A binder at this site on (R)-2-hydroxyglutarate dehydrogenase (hgdH) from Acidaminococcus fermentans faces a surface made mostly of loops, where hydrophobic side chains lie among carboxylates. The problem is to cover the greasy parts without stripping water from a charge and leaving it unpaired.

The target sequence: MKVLCYGVRDVELPIFEACNKEFGYDIKCVPDYLNTKETAEMAAGFDAVILRGNCFANKQNLDIYKKLGVKYILTRTAGTDHIDKEYAKELGFPMAFVPRYSPNAIAELAVTQAMMLLRHTAYTTSRTAKKNFKVDAFMFSKEVRNCTVGVVGLGRIGRVAAQIFHGMGATVIGEDVFEIKGIEDYCTQVSLDEVLEKSDIITIHAPYIKENGAVVTRDFLKKMKDGAILVNCARGQLVDTEAVIEAVESGKLGGYGCDVLDGEASVFGKDLEGQKLENPLFEKLVDLYPRVLITPHLGSYTDEAVKNMVEVSYQNLKDLAETGDCPNKIK

The starting binder, a nanobody: QLQLVESGGGLVQPGGSLRLSCAASGFTFSSYAMAWVRQPHGKGLEYIATISYSGSTTYYSDSVKGRFTISRDNAKNTLYLQMNSLKPEDTAMYYCARTIRVDSGWTYDYKGQGTQVTVSS

Modelled complex:
């Protein structure tokens, strides 16, 4: 079976090859994304494709895939909105995704951003990179063991974040709309109001529910402790970006860290140095560095996350080819 | 066996109020987030409100925000919807729903039989 893998970076190639030893596919990895007719036509002679989130399986590209004889569409992502699922189903494409790959990868990045904001390491290292070794009052920090850390959303990722902060000596509280059993050793489940009132650091790990809108609103921010730190490595739509900018500018937030932005496709993955950003809110966020830290959707860019994405995608293809079904089938 | 039984619907004039109730049995009610959804005649289901397991957090759709209040009494295994300032467009069958977590968010795994609310002059 011949498999074309899109959006593969050089550092990931050894993982694709190593995972393939148990499957024996004829794989070709390309750095290109599925985003033009030309990149869709790269699938000529291939039986299956493995996509990423910046690959667009729209009607035009799906028509090309059908003409070329592509049989299976896999995506090594938890999100599937980049695929026209109804049209792909109409054309008869079986599809599968990767719902879970590494809760630790996401949680660790959130902890890292929180700690960088707490200990002022972005501020300090940016100055020492210019040979300024003076110590000033802004570098004075609270130790995390003297902090209360609030975790909003106690699913798989949120519980790992809670465990890490607990292991660092923090008092950890968390909120979820469901009662979460088995967390008592590292986290006290409390109301959202209590998280807002007591936390020095809040990290967001809730799902985005379109009907509920943003979780982090002006009212949410108003109820937070003055000078508290907020981190969002979940979904960009969970946060009112304008409200966060206002809160950082006023000093209500001591710092803000994120790995996601609502509308991030306009900037993430691109080199825009020296250019004005089209989205004025993103321009303001960048200008607030080092009180605002932005990583460009790196949460899953780790050895373990990539290994899991690739292994699950290869297994999904095997299951689809052998039985017509798999546990991770896109309906 | 899981049961959700809605009551309190009826005919009301525009600007009026109703209070819906949902009696829950056959599961640990106090462990679940609960929701109200509605279905206007000839249309699909519309999300109304969600309440966390303890009652401490609530969410509302934009169409009802400020007019409707979701609440729960865990000691009585009962979910409520207080509907004020009712409009003709609020006419629908109203359902109590149990929510569960899925990887991409929430979904409804059980919905009651519903109670009709009709807002007409």
């Amino acid at each position: 079976m011949k498999v074309l893998c899109y959006g593969v970076r050089d550092v990931e190639l050894p993982i694709f090859e190593a995972c393939n030893k148990e499957f024996g596919y004829d794989i070709k990895c390309v750095p290109d994304y599925l985003n033009t007719k030309e990149t869709a036509e790269m699938a000529a002679g291939f039986d299956a494709v493995i996509l990423r989130g910046n690959c667009f399986a729209n009607k035009q590209n799906l028509d090309i895939y059908k003409k070329l004889g592509v049989k299976y569409i896999l995506t090594r992502t938890a999100g599937t909105d980049h695929i026209d699922k109804e049209y792909a189903k109409e054309l008869g494409f079986p599809m599968a995704f990767v719902p879970r790959y590494s809760p630790n990868a996401i949680a660790e990045l959130a902890v890292t951003q929180a700690m960088m904001l707490l200990r002022h390491t972005a501020y300090t290292t940016s100055r020492t990179a210019k040979k300024n070794f003076k110590v000033d009052a802004f570098m004075f920090s609270k130790e995390v063991r003297n902090c209360t850390v609030g975790v909003v959303g106690l699913g798989r990722i949120g519980r790992v974040a809670a465990q890490i902060f607990h292991g660092m000596g923090a008092t950890v509280i968390g909120e979820d709309v469901f009662e979460i059993k088995g967390i008592e050793d590292y986290c006290t489940q409390v109301s959202l109001d209590e998280v807002l009132e007591k936390s020095d650091i809040i990290t967001i790990h809730a799902p985005y529910i379109k009907e509920n809108g943003a979780v982090v609103t002006r009212d949410f921010l108003k109820k937070m402790k003055d000078g508290a730190i907020l981190v969002n490595c979940a979904r960009g739509q969970l946060v009112d970006t304008e409200a966060v900018i206002e809160a950082v500018e006023s000093g209500k937030l001591g710092g803000y860290g994120c790995d996601v932005l609502d509308g991030e496709a306009s900037v993430f993955g691109k080199d825009l140095e020296g250019q004005k950003l089209e989205n004025p809110l993103f321009e303001k966020l960048v200008d607030l560095y080092p009180r605002v830290l932005i990583t460009p959707h790196l949460g899953s860019y780790t050895d373990e996350a990539v290994k899991n994405m690739v292994e699950v995608s290869y297994q999904n293809l095997k299951d689809l080819a052998e039985t017509g079904d798999c546990p991770n089938k896109i309906k | 066996q899981l049961q959700l039984v809605e009551s309190g619907g009826g005919l009301v004039q525009p600007g009026g109020s109703l209070r819906l109730s949902c009696a829950a049995s056959g599961f640990t009610f106090s462990s679940y987030a609960m929701a109200w959804v509605r279905q206007p005649h000839g249309k699909g289901l519309e999300y109304i409100a969600t309440i966390s397991y303890s009652g401490s957090t609530t969410y509302y759709s934009d169409s009802v925000k400020g007019r409707f209040t979701i609440s729960r009494d865990n000691a009585k295994n009962t979910l409520y919807l207080q509907m004020n300032s009712l409009k003709p467009e609020d006419t629908a069958m109203y359902y109590c729903a149990r929510t569960i977590r899925v990887d991409s968010g929430w979904t409804y795994d059980y919905k009651g039989q519903g109670t009709q609310v009709t807002v007409s002059s």

Numbering runs sequentially along each chain, not by an antibody scheme. All structures and binding changes here are computed, and none is confirmed by measurement.

In the starting model, the binder's Ala33, Ser52, Tyr53, Thr99, Arg101 and Trp106 gather around Val177 and Phe178 of the target. Backbone hydrogen bonds join binder Tyr53 to target Val177 and binder Ser31 to target Glu179. Each mutant is compared with the parent sequence, meaning the best design up to that point.

We begin with R101Y and W106F, both in CDR3. Arg101 forms a salt bridge with target Asp176 and lies against Phe178, while Trp106 covers target Val177, Phe178 and Ile209. Computed binding is far weaker, and the pair is dropped. Tyr101 hydrogen bonds to Asp176 and touches Phe178 and Pro207 of the target, and the smaller Phe106 loses Val177. A neutral hydroxyl may be a poor substitute for a positive charge here, though either replacement could be responsible.

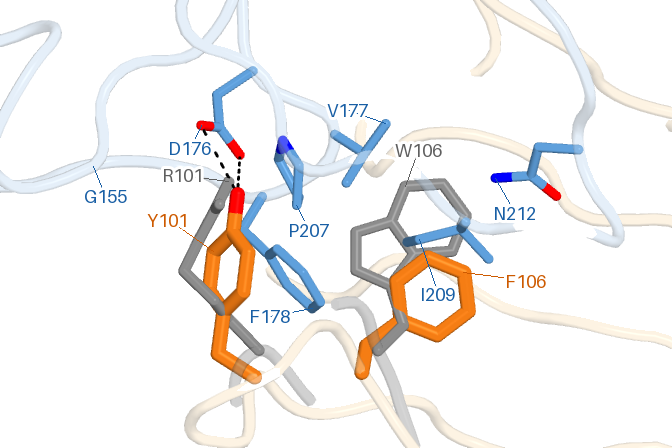
R101Y and W106F, with old side chains in gray, new ones in orange and target residues, including Asp176, Phe178 and Ile209, in blue. Here and below, any dashes link polar atoms that lie close in one sampled model; the discussion ignores those that don't recur across predictions.

The next mutant combines T99D, R101Y and W106R. All three original residues touch target Phe178, and Arg101 also pairs with Asp176. In short, binding is likely far worse, so the parent sequence stays. The binder cannot be placed reliably, leaving no new contacts to interpret. Losing the salt bridge while putting new charges beside a phenyl ring is a plausible cause.

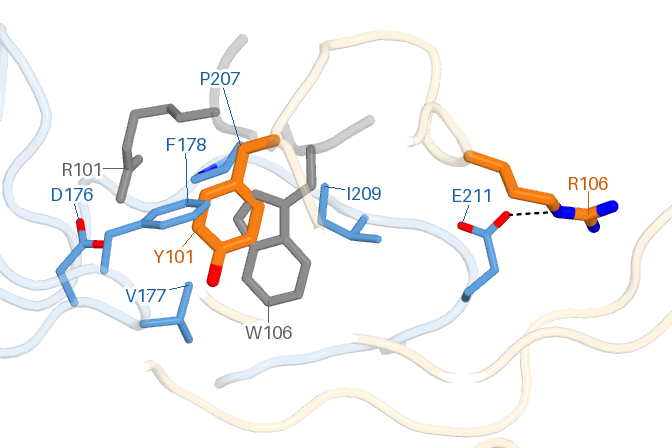
R101Y and W106R near target Asp176, Phe178 and Ile209, with the old binder laid onto the new pose.

S61R, R101Y and W106L alter a framework serine that grazes target Glu211, along with the arginine and tryptophan flanking target Phe178. Predicted affinity falls steeply relative to the parent sequence, and none is kept. Again the binding geometry is uncertain. R101Y is common to the mutants so far, but so is the loss of Trp106, and their effects cannot be separated.

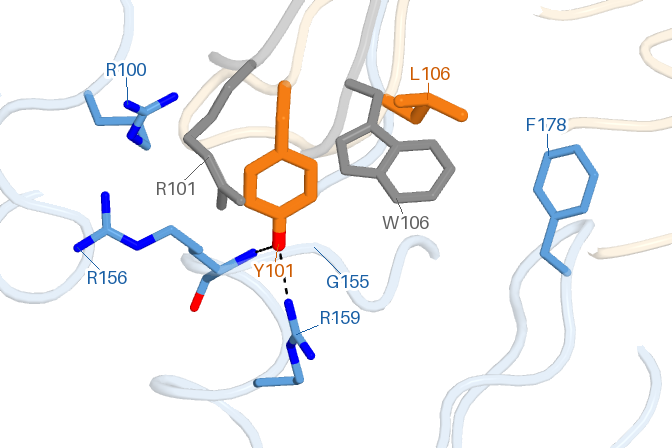
R101Y and W106L near target Arg100, Arg156 and Phe178, with the old binder superimposed on the new pose.

Now take T57R, Y59H, V102T and S104E. Thr57 only brushes target Glu175 and Leu192, and Tyr59 rests on target Asn212. In CDR3, Val102 has no consistent partner and Ser104 skims target Pro207 and Tyr208. The calculation gives slightly tighter binding, and all four enter the parent sequence. Arg57 forms a salt bridge with Glu175 and lies against Leu192, which suits a charged group on an aliphatic stem. His59 keeps Asn212, while Thr102 and Glu104 engage little. The new ion pair may supply the gain, perhaps offset as binder Trp106 loses its packing against target Val177 and Phe178, and binder Asp103 against target Arg100.

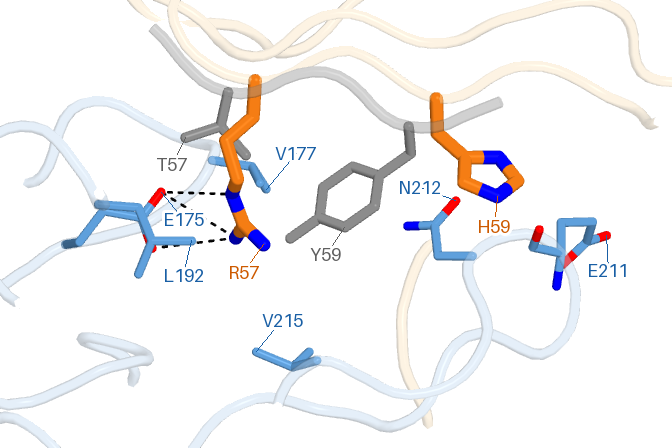
T57R and Y59H with target Glu175, Leu192 and Asn212.

S52M and R101F replace a CDR2 serine sitting against target Val177 and the arginine paired with target Asp176. The likely result is much worse binding, and both are discarded. No trustworthy arrangement of the complex emerges. Phenylalanine cannot balance a carboxylate, and methionine may crowd Val177. Since Trp106 is retained here, suspicion of the Arg101 replacements grows.

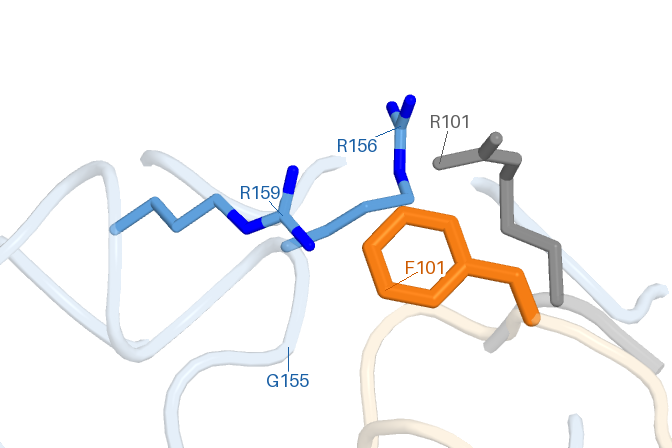
R101F near target Gly155, Arg156 and Arg159, with the old binder overlaid on the new pose.

H59W is a single replacement at the edge of CDR2, where histidine touches target Asn212. Modelled affinity increases, and Trp59 is carried forward. The indole keeps Asn212 and also reaches target Val177. Binder Trp106 regains Val177 and Phe178, and binder Thr99 also settles against Phe178. The gain belongs to this one replacement, probably because the broader ring covers more hydrophobic surface and helps seat the residues around it.

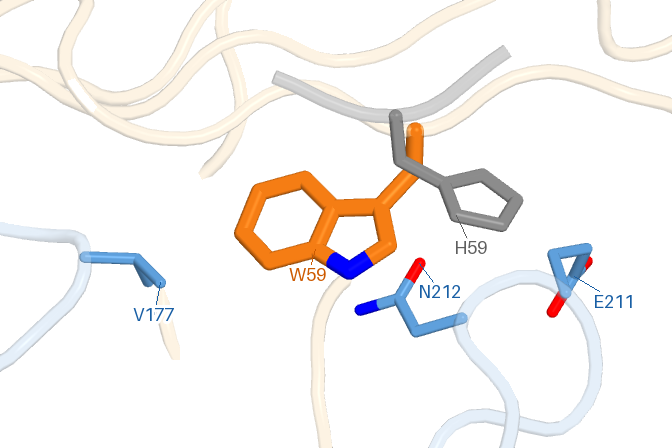
H59W with target Val177, Glu211 and Asn212.

In CDR1, S30N, S31F and Y32W come together. Ser30 and Tyr32 make only glancing contact with target Glu179 and Phe178, respectively, whereas Ser31 holds Glu179 by a hydrogen bond in addition to the backbone pairing. Binding is computed to be far weaker, so the parent sequence stands. Phe31 retains the backbone pairing and leans on target Glu179 and Lys181, but the additional hydrogen bond is gone. Asn30 and Trp32 remain marginal. Binder Tyr53 loses packing against Val177, as do Thr99 and Arg101 against Phe178, suggesting that the added bulk unseats the center of the interface.

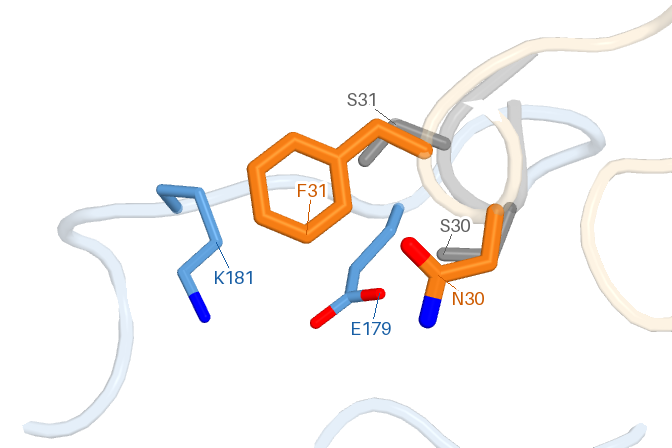
S31F and S30N with target Glu179 and Lys181.

T99V exchanges a hydroxyl for a methyl on a side chain touching target Phe178. The short version is likely no change, and threonine stays. Valine makes the same contact, and binder Tyr53 gains a hydrogen bond to target Gln189. The two side chains are nearly the same shape, and the hydroxyl appears dispensable.

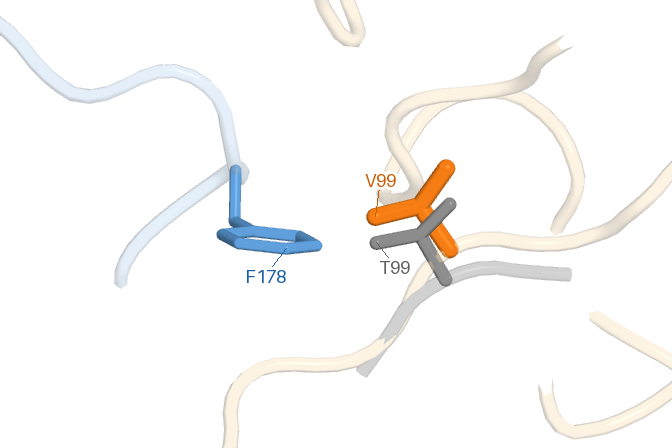
T99V beside target Phe178.

Another mutant combines T28D, T99V and D103P. Thr28 has no regular contact, Thr99 meets target Phe178, and Asp103 touches target Pro99 and forms a salt bridge with target Arg100. Predicted affinity is maintained, and the set is not adopted. Asp28 pairs with target Lys181 but also approaches the like charge of Glu179. Pro103 gives up the salt bridge and lies against target Phe97 and Pro99, while Val99 keeps Phe178. These gains and losses may simply cancel.

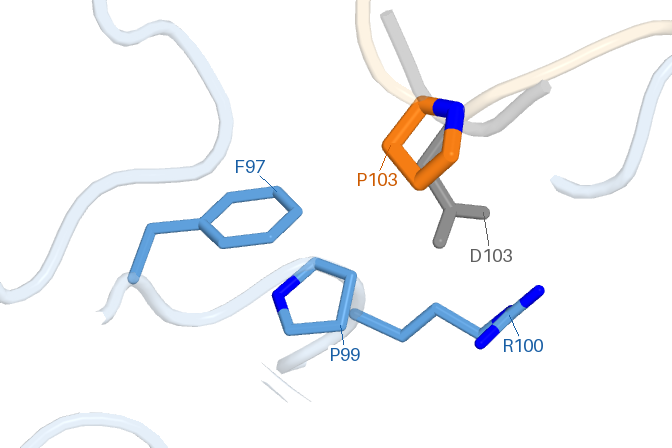
D103P with target Phe97, Pro99 and Arg100.

T99M and W106Y change two neighbors of target Phe178, with Trp106 at this stage also touching target Val177, Ile209 and Asn212. Computed binding is tighter, and both join the parent sequence. Met99 stays on Phe178. Tyr106 keeps Val177, Phe178 and Ile209 and exchanges Asn212 for target Pro207, while binder Arg101 gains target Gly155. A flexible methionine and a narrower ring may fit this nonpolar patch more closely, though neither can be credited alone.

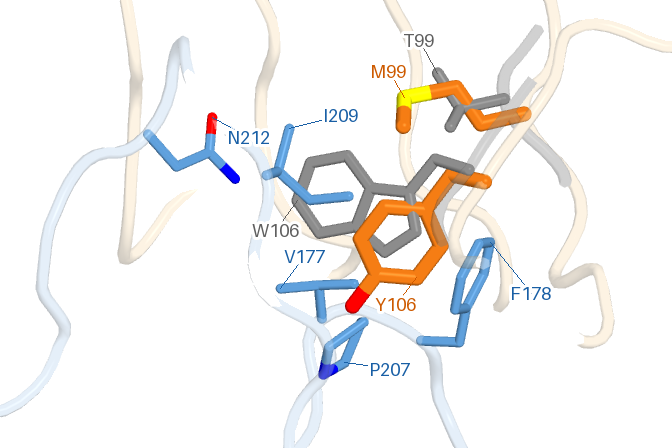
T99M and W106Y with target Val177, Phe178, Pro207 and Ile209.

On this background come T28D, M99V and D103P. Thr28 is still unengaged, Met99 touches target Phe178, and Asp103 contacts target Pro99 and Arg100. Binding is likely unchanged, and the parent sequence is retained. Asp28 again finds both Lys181 and Glu179 on the target, Pro103 trades Arg100 for Phe97, and Val99 remains on Phe178. That valine is tolerated hints that methionine is not essential, although the accompanying replacements could mask a loss.

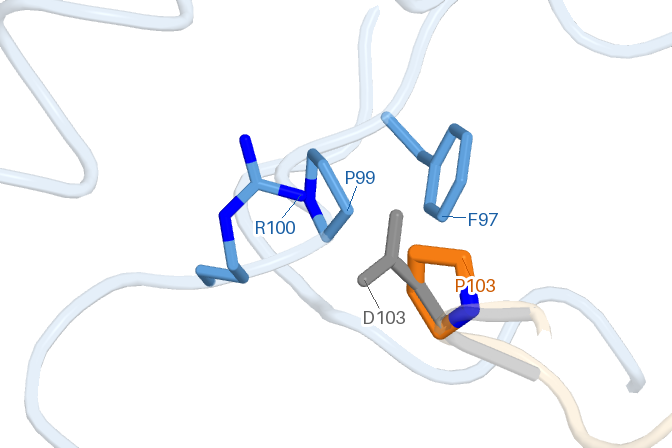
D103P beside target Phe97, Pro99 and Arg100.

I48V and M93V shorten framework residues with no lasting contact with the target. Expected affinity holds level, and neither is kept. The valines likewise stay out of the interface. Binder Tyr32 picks up target Phe178, and binder Glu104 picks up target Ala78 and Gly79, but these indirect shifts seem to matter little.

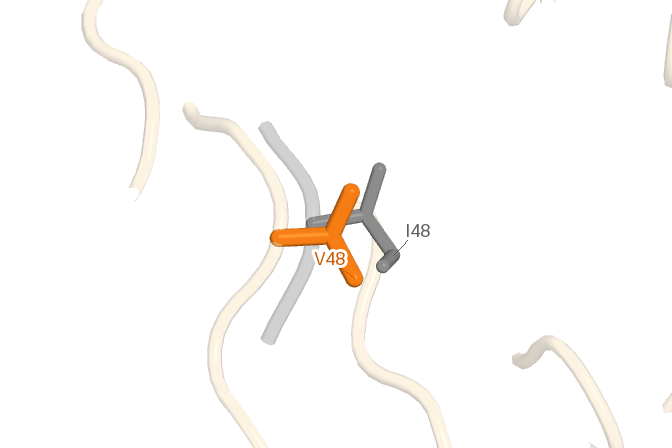
I48V, with no target residue close enough to draw.

Y47W and S56T replace a framework tyrosine resting on target Glu211 and a CDR2 serine without a stable partner. Computed binding is essentially unaltered, so the parent sequence stays. Trp47 touches the same glutamate, and Thr56 remains unengaged. Elsewhere, binder Glu104 hydrogen bonds to the backbone of target Thr80, and binder Asp103 loses packing against target Arg100. Unlike Trp59, this indole finds no new partner, which may explain the different outcome.

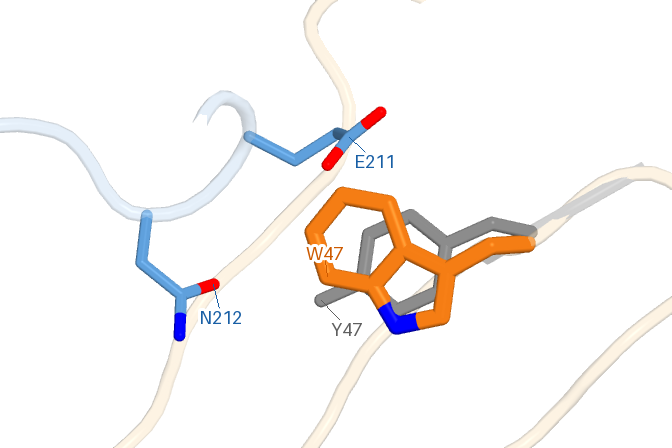
Y47W with target Glu211 and Asn212.

G16S, Y47W and D103P involve a framework glycine outside the interface, the tyrosine on target Glu211 and the aspartate paired with target Arg100. The prediction is little or no change in binding, and they are left out. Ser16 finds no partner, Trp47 keeps Glu211, and Pro103 touches target Pro99. The Arg100 salt bridge again looks expendable, though small gains elsewhere, such as binder Tyr53 against target Gln189, may compensate.

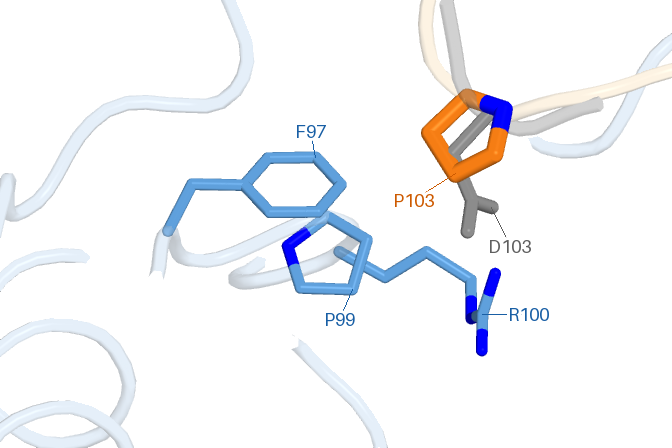
D103P and the target's Phe97, Pro99 and Arg100.

The best design overall is the one reached with T99M and W106Y. It differs from the start by T57R, Y59W, T99M, V102T, S104E and W106Y, has a confidently modelled interface, and is predicted to bind far better.

Its sequence: QLQLVESGGGLVQPGGSLRLSCAASGFTFSSYAMAWVRQPHGKGLEYIATISYSGSRTWYSDSVKGRFTISRDNAKNTLYLQMNSLKPEDTAMYYCARMIRTDEGYTYDYKGQGTQVTVSS

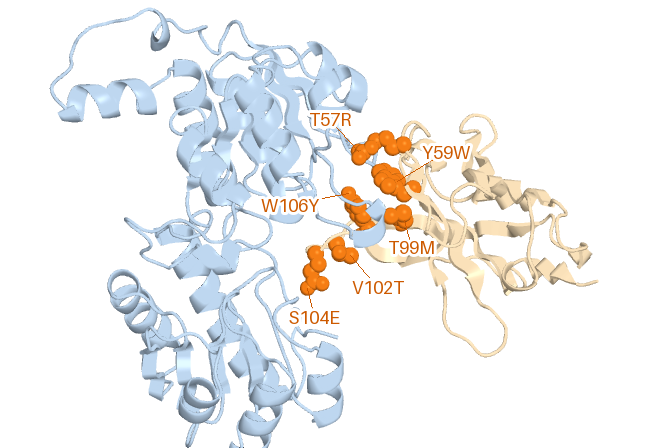
The whole final complex, with the target in pale blue, the binder in pale orange and side chains that differ from the start as orange spheres.

The predictions favor a binder that encloses target Val177 and Phe178 while pairing the nearby carboxylates. On the binder, that means tryptophan at 59, tyrosine at 106 alongside an uncharged residue such as methionine at 99, and arginine at 101 for target Asp176. More tentatively, it means arginine at 57 for target Glu175. They also favor keeping the small serines at 31 and 52 and the backbone hydrogen bonds from 31 and 53.

The changes to avoid, each seen only in combination, are an aromatic in place of Arg101, added bulk across 30 to 32 or at 52, charges at 99 and 106, and phenylalanine or leucine at 106. Tryptophan at 47, proline at 103 and the framework replacements away from the interface appear tolerated, but bring no predicted gain.